Target, a phage gp6-like head-tail connector protein from Chloroflexota (possibly a single domain of it): MAYATLAQLKDYLDIGQDTDDVLLQALIDRAQTAIDNYTHRNFEAETETRYFERKDLDESGFVLEVDRDLLTISTLTNGDSDGTNIPNTEYWLVPRNSTPKHGIRLKVNSVYSWEFDTDYWVTVVGTWGYSATAPDDIVQAAIRLAAYYYAQKDSSTFDVTAVVEAGIIKVPQGIPKDVQIILGPYVRQGLA

Starting binder: SHFIERAIRILKAILRFLRRELKRLRKALARGENPDEVRAEMERVKFAIRQIEIILRRLEPLQ

Here is the predicted structure of the unmutated complex.
């Protein structure tokens, strides 16, 4: 599902006809991609499977640091050749008091330890993203950015050819300052 | 380096032994066998595994 709907964008632009619907949808999709790239996040969490290895273990040996925003785990499989399930009673998601999560910490008294057999990985099936649905600020940013792209179609600043026919979209400009201000609090930290 | 690769192989061999021991101890605990002694041994084995994993985390990028 996109952050902004076609109806929302058309209402914002005061467009009552359907003649530009294919273009407007393409600009919504472009805006969503630009927001995700700018923030290094996904704002509509989905079920995914991700894999982790020894290098993802922190220096304490208790925390497996994950590479994407994590909300929930449905299945945690250790990195042993037997594919041992680690029950949810054996770990905490960190940080405890906020979302999204950035790590999986084994409890000190757990009967499990992280294992990383050769050619095996810790496997995490869960919901990955900043939030289950895009926050209102992100929806607004997507609408504004798509509208900005639409306004630029009449500008000679960039060539936006073949947007509809081939799905090829040249990025006409960076993200406008007012959109950047909205997105600032959502930029994912700790990317080093 | 040849020495780093050998160290990694030795540490992984030790890990295989310790993982088998931890698996055995988990089963013993589930059956209720000598729970205080089993938990104490599990803590020693878990500590050893964790230390070796931390060392391997440092060594593997160097080979």
């Amino acid at each position: 599902m996109a952050y902004a709907t076609l109806a929302q964008l058309k209402d914002y632009l005061d467009i009552g006809q359907d003649t530009d619907d294919v273009l407007l949808q393409a600009l919504i999709d472009r805006a969503q991609t630009a927001i995700d790239n700018y923030t290094h996040r996904n704002f509509e969490a989905e079920t995914e499977t991700r894999y982790f290895e020894r290098k993802d273990l922190d220096e304490s040996g208790f925390v497996l640091e994950v590479d994407r925003d994590l909300l929930t785990i449905s299945t945690l499989t250790n990195g042993d050749s037997d594919g041992t399930n680690i029950p949810n009673t054996e770990y905490w998601l960190v940080p405890r008091n906020s979302t999204p999560k950035h790590g999986i910490r084994l409890k000190v008294n757990s009967v499990y330890s992280w294992e990383f057999d050769t050619d095996y990985w810790v496997t995490v099936v869960g919901t990955w993203g900043y939030s289950a649905t895009a926050p209102d600020d992100i929806v607004q940013a997507a609408i504004r950015l798509a509208a900005y792209y639409y306004a630029q179609k009449d500008s000679s600043t960039f060539d936006v050819t073949a947007v509809v026919e081939a799905g090829i979209i040249k990025v006409p400009q960076g993200i406008p300052k007012d959109v950047q201000i909205i997105l600032g609090p959502y930029v994912r930290q700790g990317l080093a | 380096s040849h020495f780093i690769e050998r160290a990694i192989r030795i540490l992984k061999a030790i890990l295989r032994f310790l993982r088998r021991e931890l698996k055995r101890l988990r089963k013993a605990l589930a059956r209720g066998e000598n729970p205080d002694e089993v938990r104490a041994e599990m803590e020693r084995v878990k500590f050893a595994i964790r230390q070796i994993e931390i060392i391997l985390r440092r060594l593997e990028p160097l080979q």

The site lay mostly on target loops, spanning L57 to F62 and K107 to T118, plus D82 and the helical residue R54. The binder faced it with two helices, the first carrying positions 12 to 29 and the second positions 42 to 60. All structures and binding effects here were computed, not measured.

The first design changed E to Q at positions 43 and 53. Binder E43 had grazed target V108, and E53 had formed a salt bridge with target R54. For this pair, predicted binding was higher, making it the running best. Q43 hydrogen-bonded to the target's V108 backbone, while Q53 bonded to R54 and the W114 backbone and packed against F116. Amides can donate hydrogen bonds as well as accept them, which may have helped at either position.

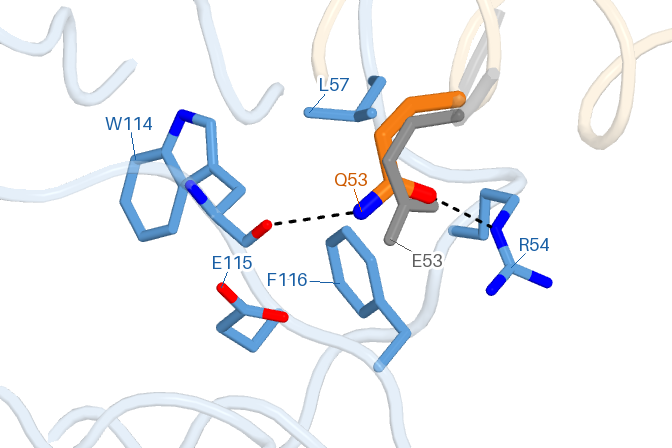
E to Q at position 53 near target R54, W114 and F116, with the old side chain gray, the new one orange and target residues blue. Only one of the repeated predictions is pictured each time, with dashes for its possible hydrogen bonds; the text follows the consensus of the predictions, so the two can differ.

Next came R to Y at position 50, where arginine had bonded to the target's S60 backbone and lain against G61 and F62. The variant was predicted to bind less strongly. Tyrosine kept only the F62 contact, suggesting that a rigid ring could not follow this loop as arginine did.

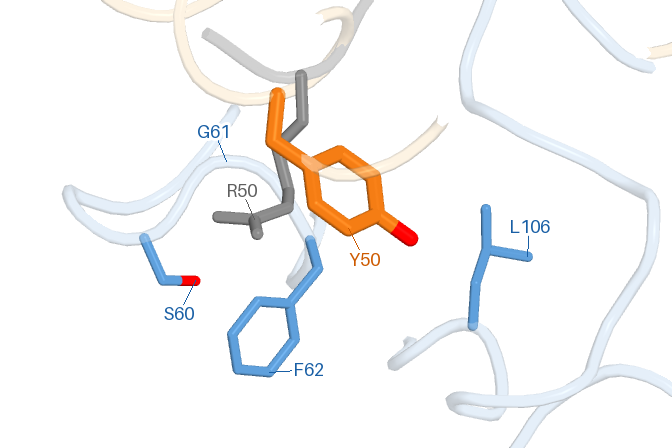
R to Y at position 50, with target S60, G61 and F62.

Q to V at position 53 was paired with E to A at position 60. The glutamine had linked target R54, W114 and F116, and the glutamate had formed a salt bridge with R54. Modelled binding strength was far lower than for the running best. No reliable placement emerged, perhaps because neither new side chain could hydrogen-bond.

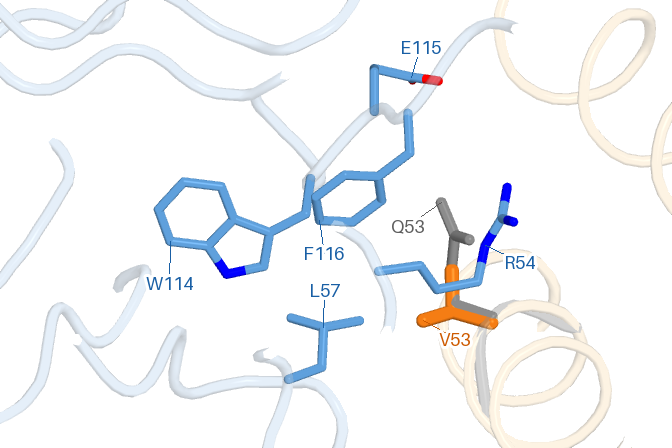
Q to V at position 53, overlaid on the earlier pose, with target R54, W114 and F116.

Another design combined I to L at position 49, which had rested on target S113, with E to V at position 60, the partner of target R54. The computed takeaway was that binding deteriorated sharply. The binder had no dependable pose. Losing the salt bridge was a plausible cause, though the substitutions were not separated.

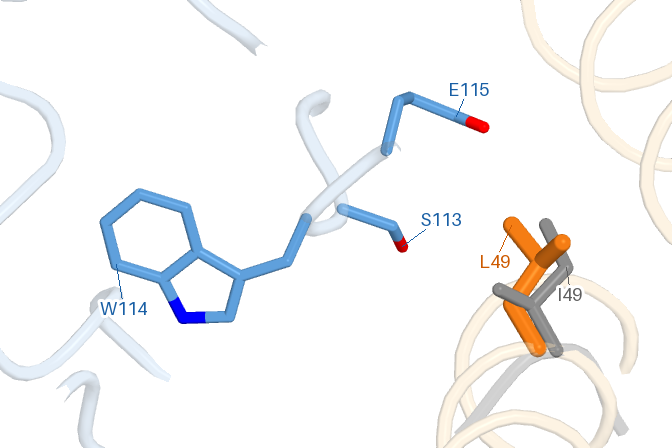
I to L at position 49, overlaid on the earlier pose, with target S113, W114 and E115.

I to L at position 49 was then joined by I to F at position 54. These isoleucines had touched target S113 and target S60 and G61, respectively. Relative to the running best, predicted affinity was lowered. Binder L49 only brushed S113, F54 lay against target E59, and binder R50 lost its S60 bond. The bulky ring may have shifted the helix along the loop.

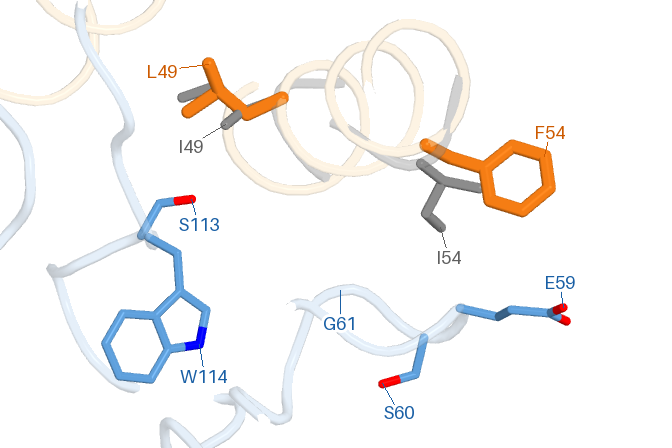
I to F at position 54 and I to L at position 49, with target E59, S60, G61 and S113.

L to M at position 29 came with L to A at position 56. The first leucine had scarcely reached target V111, and the second had packed against target R54. With both applied, modelled binding weakened greatly. The binder's position was uncertain. Alanine may have left R54 poorly covered, although methionine could also have disturbed the fold.

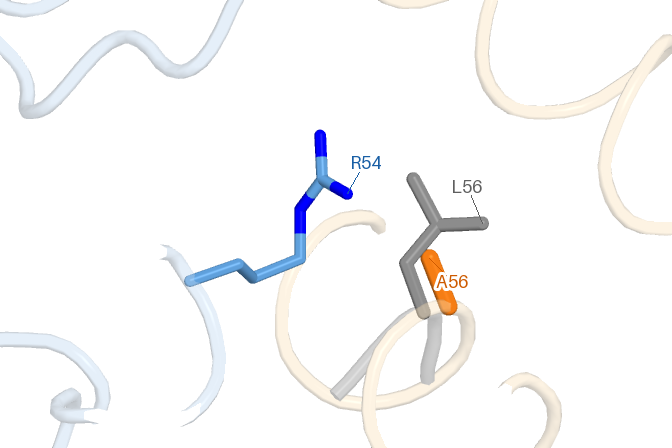
L to A at position 56, overlaid on the earlier pose, with target R54.

The next substitutions were R to K at position 50, which had contacted target S60 to F62, and E to D at position 60, which had paired with target R54. For these, predicted binding was much lower. No convincing complex formed despite the unchanged charges, so side-chain reach or shape probably mattered.

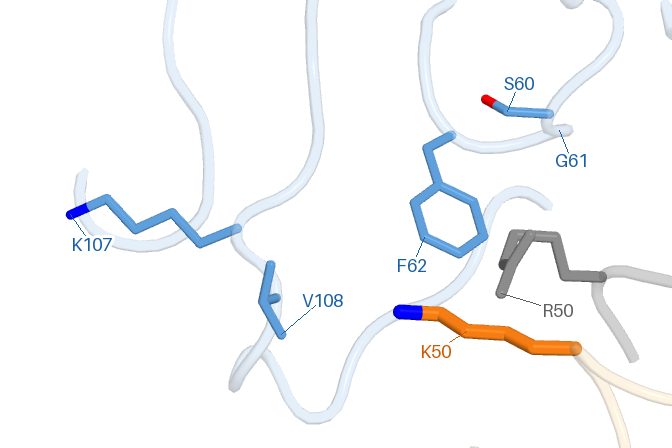
R to K at position 50, with target S60, G61 and F62.

M to F at position 42 accompanied Q to E at position 43. Methionine had sat against target V111, and glutamine had bonded to the target's V108 backbone. The variant was expected to bind far less strongly. F42 still met V111, but E43 lost the bond, and binder I49 left target S113. Glutamate's inability to donate a hydrogen bond, the larger ring, or both may have been responsible.

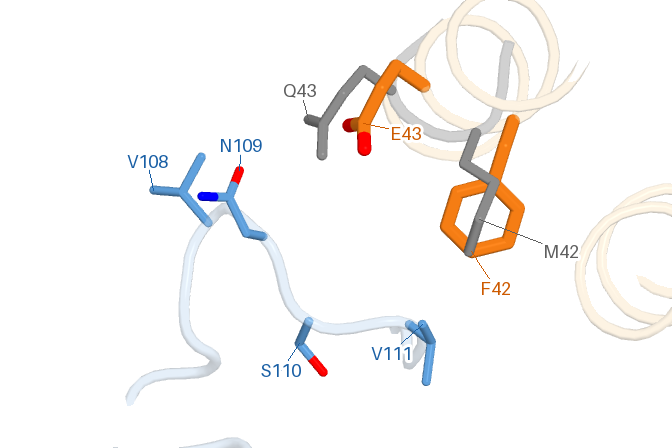
M to F at position 42 and Q to E at position 43, with target V108 to V111.

Q to N at position 53 was tried alone, shortening the side chain that touched target R54, W114 and F116. Predicted binding strength was higher, and this became the running best. Asparagine kept both hydrogen bonds and packed against target L57 instead of F116. The shorter amide apparently fitted the space better.

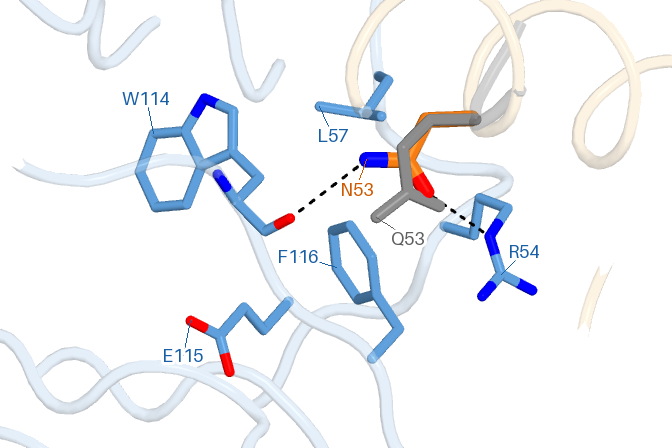
Q to N at position 53, with target R54, L57, W114 and F116.

Q to V at position 43 was combined with L to E at position 56. The old residues had bonded to the target's V108 backbone and packed against target R54, respectively. By computation, binding deteriorated. E56 added a salt bridge to R54, but V43 made no lasting contact. The bridge may not have repaid the loss of a backbone bond and a hydrophobic side chain.

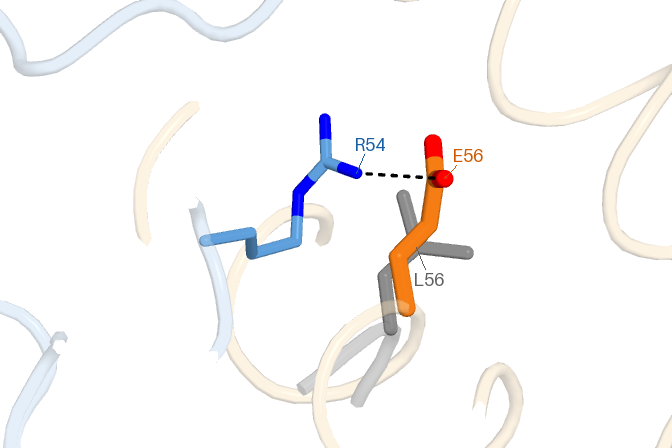
L to E at position 56, with target R54.

N to T at position 53 replaced the amide that bonded to target R54 and W114 and touched L57. Relative to the running best, predicted affinity was greatly lowered. Threonine merely rested against R54, and binder R26 lost a bond to the target's V111 backbone. A short, branched side chain probably could not span the two hydrogen-bond partners.

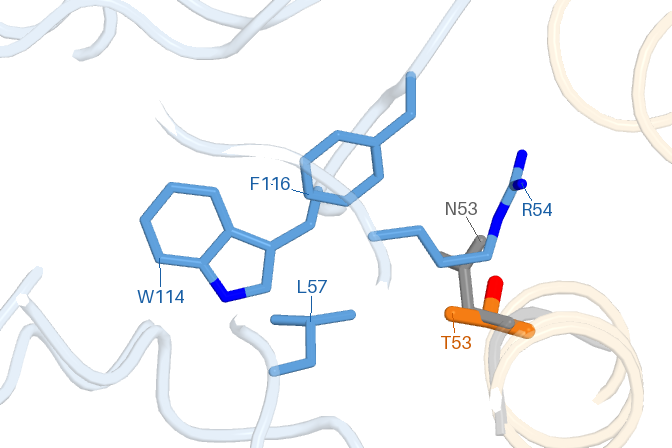
N to T at position 53, with target R54, L57 and W114.

I to R at position 49 went with R to I at position 57. Isoleucine had touched target S113, while arginine had packed against target L57 and bonded to its backbone. When both were applied, modelled binding weakened. R49 bonded to target S113 and W114 and paired with E115, and I57 lay against target R54. However, binder positions 50, 53 and 57 all lost backbone bonds, which likely outweighed those gains.

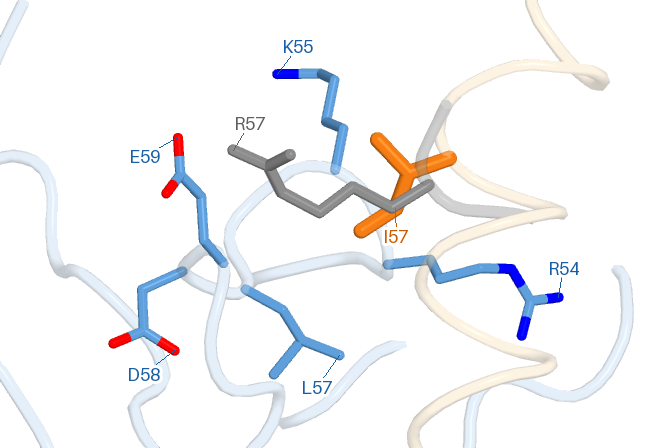
R to I at position 57, with target R54, L57 and D58.

R to Y at position 19 was paired with I to L at position 54. Arginine had touched target E115 and formed a salt bridge with D117, close to the positive R54. Isoleucine had met target S60 and G61. For this pair, predicted binding was higher, giving a new running best. Y19 packed against E115 and D117 and bonded to the F116 backbone, while L54 also reached E59. Reduced repulsion and broader packing could each have contributed.

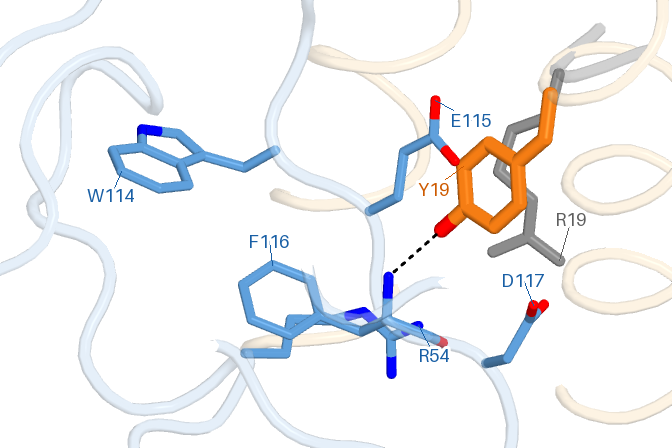
R to Y at position 19, with target R54, E115, F116 and D117.

I to N at position 49 put a polar residue where isoleucine had rested on target S113. The variant was expected to bind about as strongly, and the running best stayed. Asparagine kept that contact while bonds from the first helix rearranged, suggesting the position did not require a hydrophobic residue.

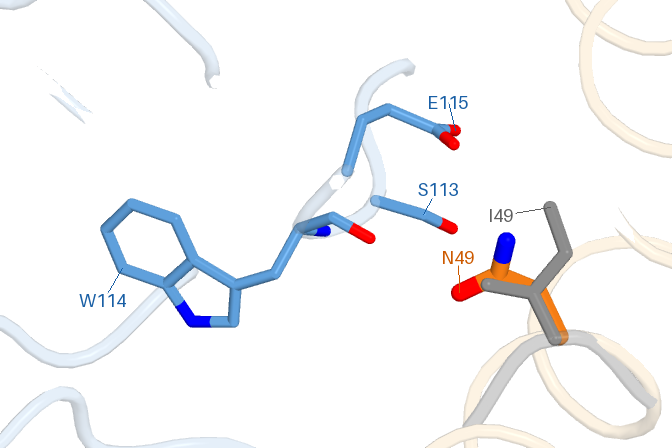
I to N at position 49, with target S113, W114 and E115.

R to D at position 16 came with R to E at position 50. The former arginine had grazed target D117, and the latter had contacted target S60 to F62. Predicted binding strength was lower than for the running best. D16 sat near the like-charged D117, E50 retained only F62, and binder Y19 lost its F116 bond. Extra negative charge probably suited these acidic loops poorly.

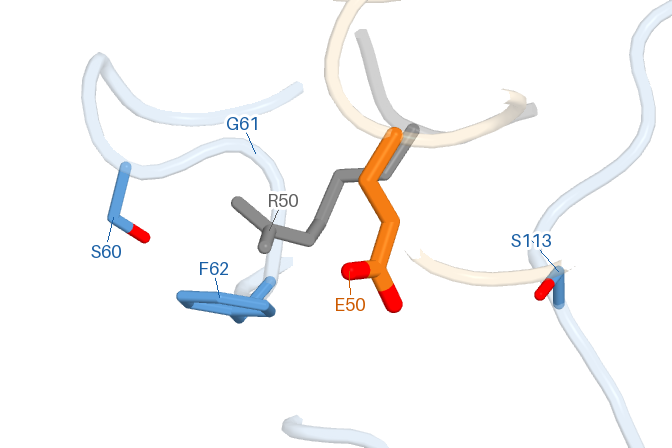
R to E at position 50, with target S60, G61 and F62.

K to E at position 46 replaced a lysine bonded to the backbones of target V108 and S110. The modelled takeaway was that binding deteriorated severely. No trustworthy pose remained. Lysine had presumably donated to backbone carbonyls, which glutamate would repel.

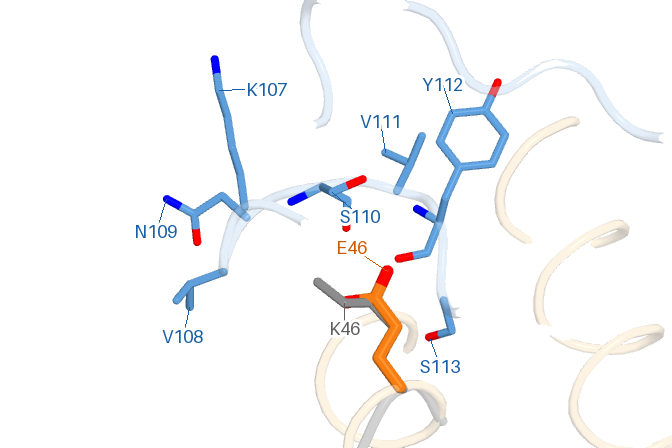
K to E at position 46, overlaid on the earlier pose, with target V108, N109 and S110.

R to E at position 16, which had lightly touched target D117, was combined with L to K at position 54, which had covered target E59 to G61. Predicted affinity was neither clearly raised nor lowered, and the running best stayed. E16 only skimmed D117, and K54 only skimmed E59. Binder R50 and N53 lost backbone bonds while Q43 regained one, and these contacts did not readily explain the level result.

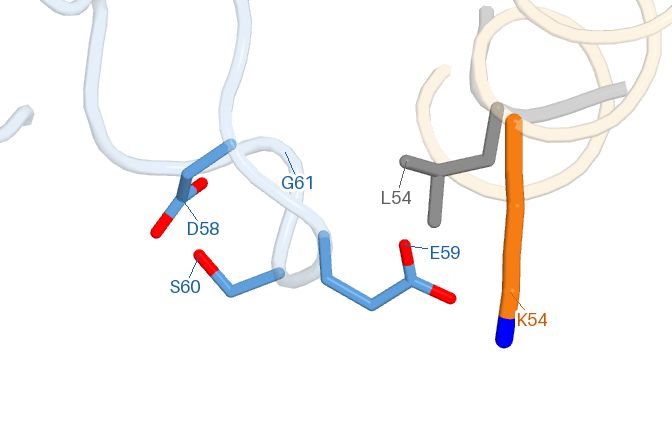
L to K at position 54, with target E59, S60 and G61.

The overall best carried Y19, Q43, N53 and L54, had a confidently modelled interface, and was predicted to bind far better than the start.

Final binder: SHFIERAIRILKAILRFLYRELKRLRKALARGENPDEVRAEMQRVKFAIRQINLILRRLEPLQ

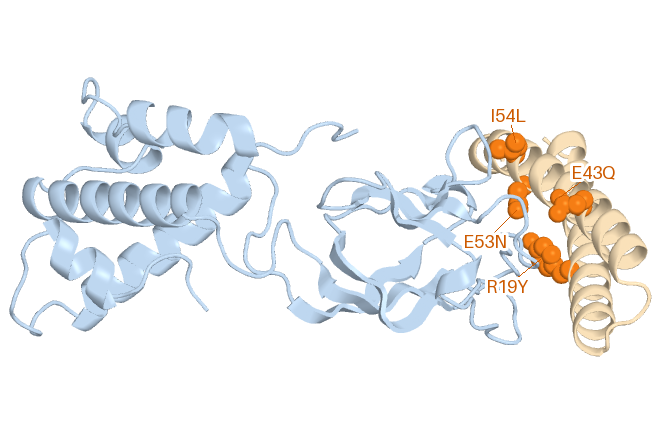
The final complex, with the target pale blue, the binder pale orange and side chains that differ from the start as orange spheres.

The predictions favored side chains that hydrogen-bond to the target's loop backbones. The clearest cases were lysine at binder position 46 for target V108 and S110, arginine at 50 for the S60 to F62 loop, and an amide at 53, preferably asparagine, bridging target R54 and W114. Paired substitutions gave less direct support to binder Y19, Q43 and R57, and to L56 and E60 beside target R54. Positions 49 and 54 tolerated some polar replacements.

The predictions argued against glutamate at binder position 46, tyrosine at 50 and short branched residues at 53. Every design that replaced binder E60 also fared far worse, though each carried a second substitution. Designs that gained a salt bridge while losing backbone bonds were disfavored.